Engineer: An arginine sits on a strand amid the loops of our site on the target, a DUF551 domain-containing protein from Microvirga. The target sequence is: MVAIHEDTQDQANGRWRPMETAPKDGTEILCFTKYGDYEISHWRAVTQCWVSKRGFFVDATHWCPLPKPPVHI

The starting nanobody, numbered sequentially along its chain, is: QVQLQESGGGLVQAGGSLRLSCAASGRTDNIYIMGWFRQAPGKEREFVAAILVSNGQTKYVDSVKGRFTISRDNSKNTVYLEMNSLKPEDTAVYYCGADLRTYGEGGGVKEHWYWGQGTQVTVSS

Computed backbone of the complex, before any changes:
């Protein structure tokens, strides 16, 4: 009783993943923080922490991938 | 090119306190994170504490929370580690590190760390 509930929307856009599965290779991801907001973040391996693109530590519960940048042409 | 110089290490009795300092020099304008790390004999280097240069936020390894405090002075090129309630297991060479903000080919932020020579901390029981 699952995938039949309709919606043809892009599931990747609405599917949050547990933070434990987030890539720890420097790939930027969209984080859902414990404060209920969104931060683009990446892993800093030497300090073992998530850091926002805006320059602060991120305490996130979930993540999802960012779309690739648009191709110009 | 960043040079880091630690100071303040020494011998102290269990329960005692030390304050480590780390002065950064050279091209320091893009330092992103500064931090303290330690390596005990026979063990791998361990993260201890970090501070974000942009806003002063801090992060600690659980084993030092409530006992150690990292701070940065207003001139922004020196960080400190105040170590209180020291235990024999805190015995290690303590290294200062500075992470420079750079971007990789995909637009992501890359890590590029510079390290000091280390300062010995010995806590006797």

Analyst: Every structure and outcome here comes from prediction, with no binding measured. The starting nanobody cannot be placed reliably on the target.

Engineer: Then its residues have no known partners. Do I33V in CDR1 and N55R in CDR2 reduce predicted affinity?

Analyst: Yes, they reduce it. Placement remains uncertain, so no contact explains why.

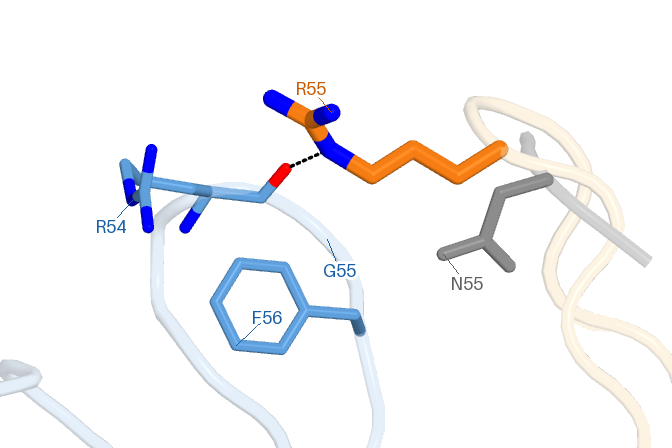
N55R near target R54, G55 and F56, with the old side chain gray, the new one orange and target residues blue. These views use one predicted model apiece and draw its polar contacts as dashes; the text follows the consensus of the predictions, so the two can differ.

Engineer: Back at the start, do Y32N in CDR1 and L100T in CDR3 make the modelled association less stable?

Analyst: No, stability is about the same, and the binder still has no dependable position.

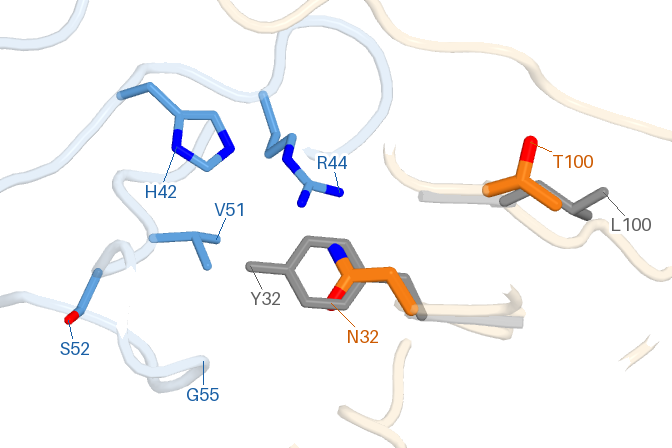
Y32N and L100T with target H42, R44, V51, S52 and G55.

Engineer: Is the predicted effect of Y32F alone on affinity positive, negative or null?

Analyst: Null. Removing the hydroxyl leaves the placement unresolved, so we keep the start.

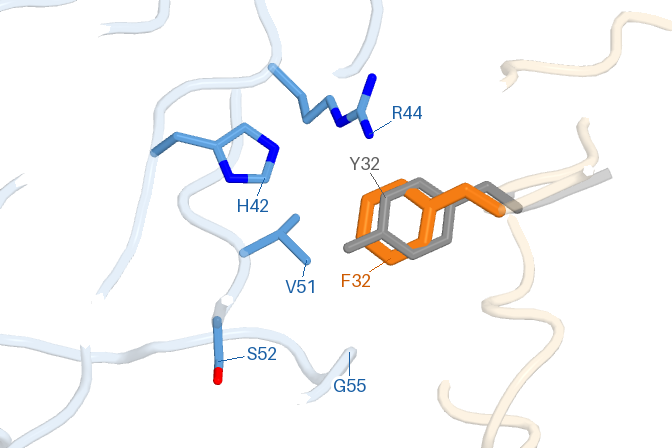
Y32F with target H42, R44, V51, S52 and G55.

Engineer: Does G107I, at a CDR3 glycine with no known partner, reduce predicted affinity?

Analyst: No, it raises it, and this becomes the working design. A credible pose emerges, with I107 against target K53. Isoleucine probably supplies a nonpolar contact and restricts a flexible loop.

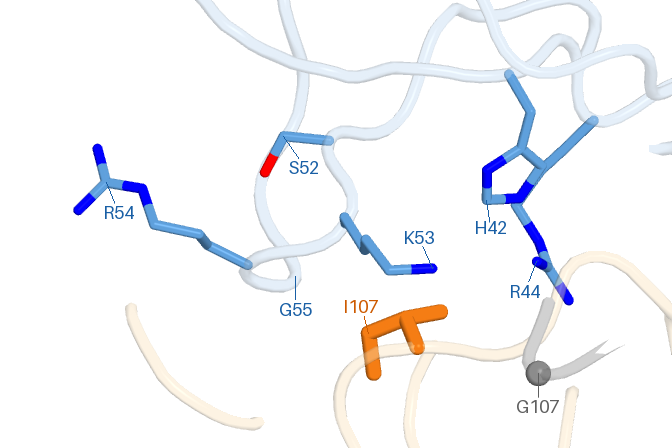
G107I near target K53, R54 and G55, with the old binder laid onto the new pose.

Engineer: Binder Y32 now rests against target R44, V51 and G55, and CDR2's L52 against target F56 and F57. Do Y32F and L52I make the modelled association less stable?

Analyst: No, it becomes more stable, and both carry forward. Each keeps its partners, though binder E111 loses a hydrogen bond to target V46's backbone. The nonpolar fit may improve, but neither change is isolated in this pose.

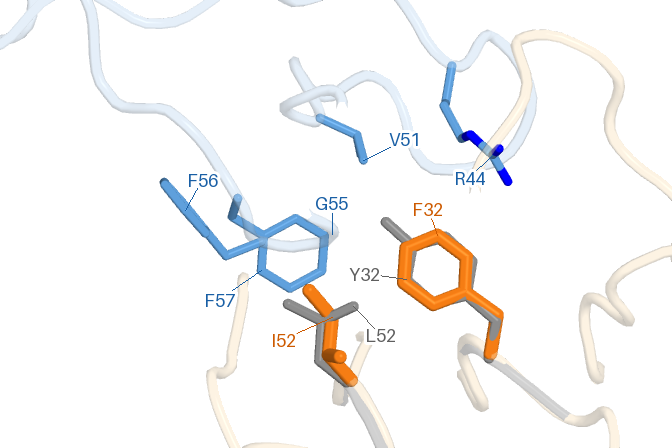
Y32F and L52I with target R44, V51, G55, F56 and F57.

Engineer: The backbone of CDR3's G108 hydrogen-bonds to target H42 and R44. What is the predicted effect of G108L on affinity?

Analyst: Negative. Leucine meets target G26, and both bonds disappear. New hydrogen bonds, from binder N55 and I107 to the backbones of target G55 and E28 respectively, apparently fail to compensate. Leucine's bulk may displace the loop, so we keep glycine.

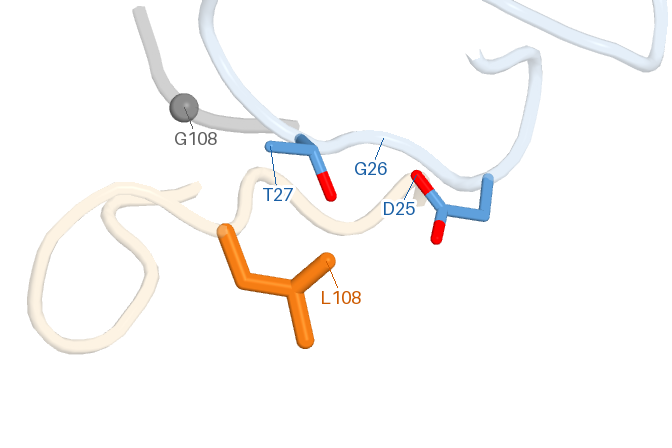
G108L near target D25, G26 and T27, with the old binder laid onto the new pose.

Engineer: In CDR3, V109 touches target E28 and H42, while E111 lies against target R44 and V46 and hydrogen-bonds to A45's backbone. Do V109T and E111V reduce predicted affinity?

Analyst: Yes, sharply. The binder shifts, T109 only grazes target D25, and V111 has no lasting partner. Valine's side chain cannot replace glutamate's hydrogen bond, a plausible cause, though either change could be responsible.

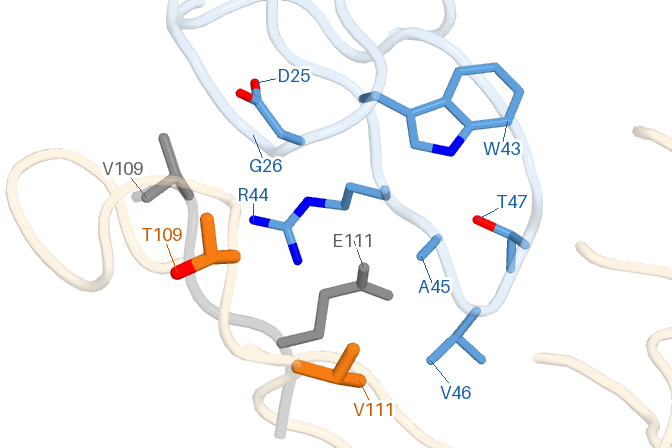
E111V and V109T with target D25, G26, R44, A45 and V46.

Engineer: From the same working design, do V109P and M34A, at a CDR1 residue with no regular target contact, make the modelled association less stable?

Analyst: No, it becomes more stable, and we keep both. P109 retains target H42 and trades E28 for G26, while A34 stays off the interface. Proline may stiffen the loop beside G108's bonds, but an indirect contribution from A34 is also possible.

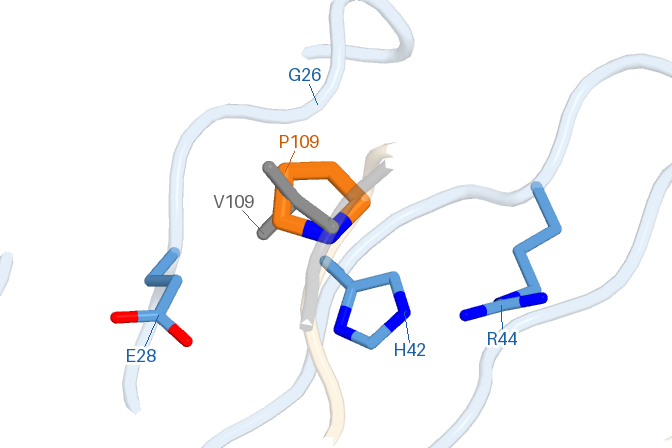
V109P with target G26, E28, H42 and R44.

Engineer: CDR3's R101 has no persistent target partner. Is R101L predicted to be positive, negative or null for affinity?

Analyst: Strongly negative. L101 has no partner either, yet binder G108 loses both backbone bonds and P109 moves from target G26 to E28. Binder K59 gains contact with target C49, and K110 a backbone bond to target R44. The arginine may support CDR3's shape.

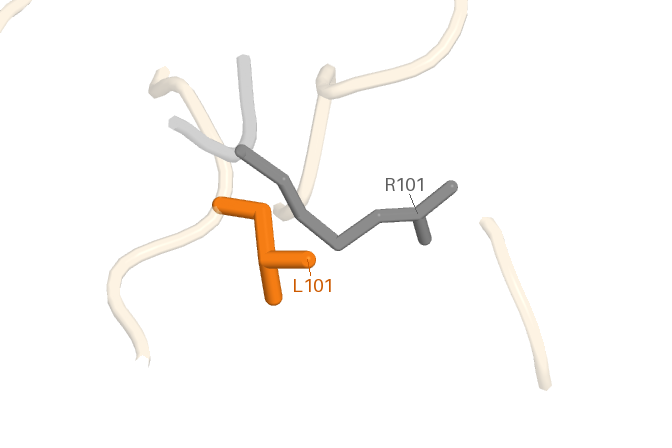
R101L, with no target residue close enough to draw.

Engineer: Returning to G108 and its bonds to target H42 and R44, does G108T reduce predicted affinity?

Analyst: No, it leaves it about as is. Both bonds survive, and binder I107 picks up target K53. Preserving those bonds seems to matter more than having glycine, though the working design stays unchanged.

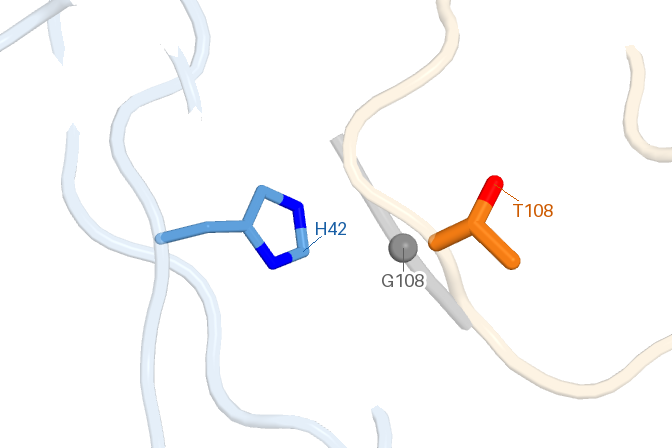
G108T beside target H42.

Engineer: CDR3's W113 covers target V46 and T47. Does W113Y make the modelled association less stable?

Analyst: Yes, less stable. Tyrosine keeps target V46 but loses T47, and binder I107's added contact with target K53 does not make up for it. Tryptophan's larger ring system probably spans this loop better.

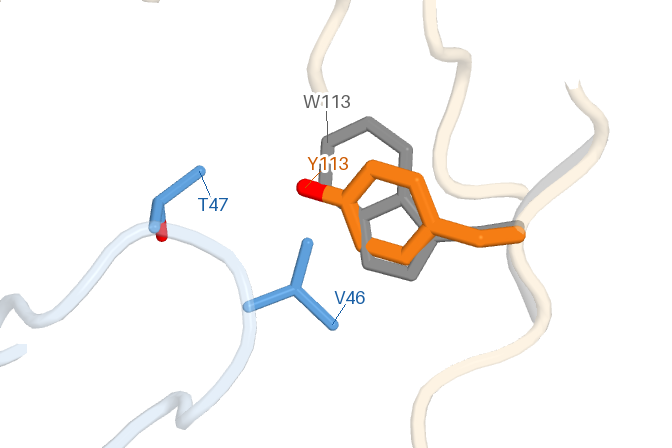
W113Y with target V46 and T47.

Engineer: Neither D29 in CDR1 nor T102 in CDR3 holds a target contact. How do D29S and T102G affect predicted affinity?

Analyst: The effect is null. Their replacements also stay off the interface, and we adopt neither.

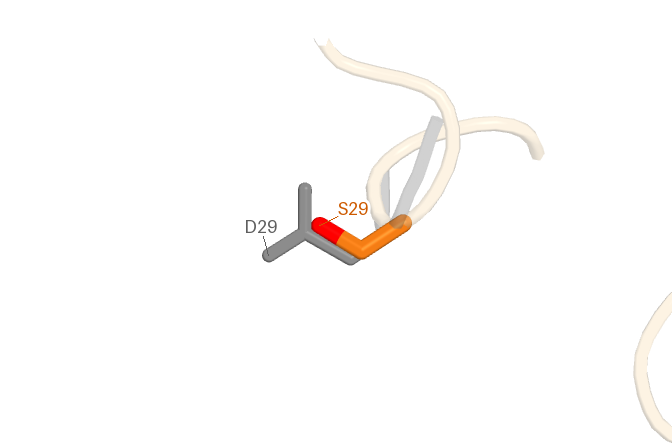
D29S, with no target residue near enough to show.

Engineer: CDR3's D99 forms a salt bridge with target R44. Does D99K reduce predicted affinity?

Analyst: Yes, greatly, and the binder can no longer be placed reliably. Lysine removes the complementary charge and likely repels the arginine.

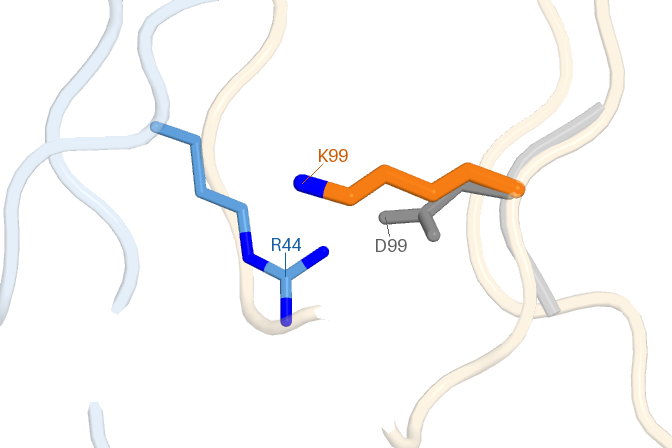
D99K and target R44, with the variant laid onto the earlier design's pose.

Engineer: Binder I33 brushes target R44, T47, V51 and F57, and I52 nestles against target F56 and F57. Do I33K and I52E make the modelled association less stable?

Analyst: Yes, far less, leaving no trustworthy pose. Burying charges against a largely nonpolar patch is probably costly, though we cannot divide the blame.

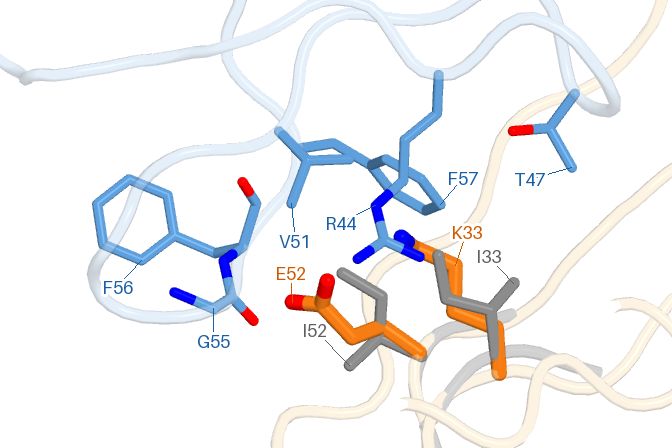
I52E and I33K with target R44, T47, V51, F56 and F57, the variant laid onto the earlier design's pose.

Engineer: CDR1's N30 has no regular target partner. Is N30S positive, negative or null for predicted affinity?

Analyst: Null. Serine finds no partner either, so the working design stands.

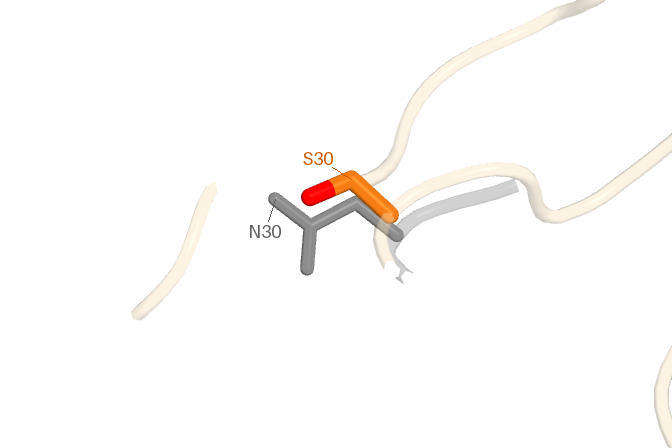
N30S, with no target residue within drawing range.

Engineer: Binder D99 pairs with target R44, and G108's backbone with target H42 and R44. Do D99S and G108V reduce predicted affinity?

Analyst: Yes, by a lot. S99 offers R44 only a hydrogen bond, and V108 touches target E28 and H42 without the backbone bonds. Binder P109 loses target G26, while E111 regains its bond to target V46's backbone. Weakening both holds on R44 is the likely cause, with each change's share unknown.

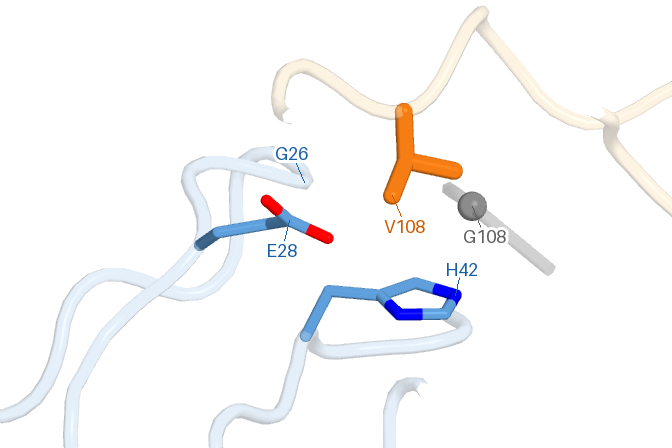
G108V with target G26, E28 and H42.

Engineer: Which design is best overall?

Analyst: The one carrying Y32F, M34A, L52I, G107I and V109P. It is predicted to bind far better than the start, with moderate confidence in its interface. Its sequence is: QVQLQESGGGLVQAGGSLRLSCAASGRTDNIFIAGWFRQAPGKEREFVAAIIVSNGQTKYVDSVKGRFTISRDNSKNTVYLEMNSLKPEDTAVYYCGADLRTYGEGIGPKEHWYWGQGTQVTVSS

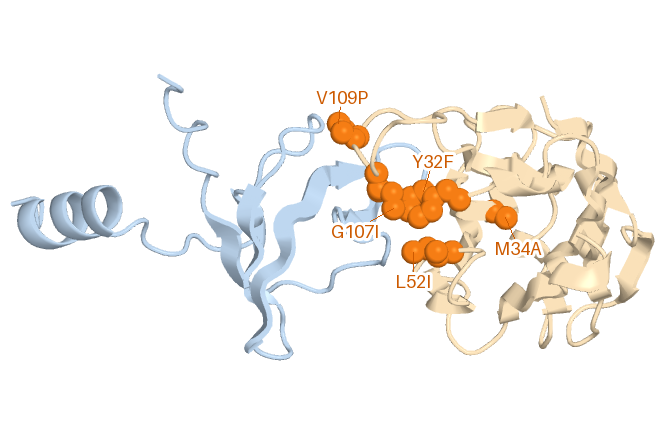
The final complex, with the target pale blue, the binder pale orange and side chains that differ from the start as orange spheres.

Engineer: What does this target want from a binder?

Analyst: The predictions favor surrounding target R44 with an acidic side chain at binder position 99, an aromatic ring at 32, glutamate at 111 and the backbone of 108. Glycine or threonine at 108 preserves the bonds to target H42 and R44, flanked by nonpolar I107, finally against target G55, and P109.

Target V46 and T47 suit large aromatics: binder W113 spans both, framework F37 and W115 meet V46, and framework F47 meets T47. Target F56 and F57 suit a nonpolar residue at binder 52, with binder Q57 alongside, bonding to F57's backbone, and K59 against F57.

The predictions argue against positive charge at binder 99, leucine at 108, a smaller ring at 113, paired charges at 33 and 52, and combining T109 with V111. They also favor keeping R101, since a residue with no steady target contact may still hold the interface together.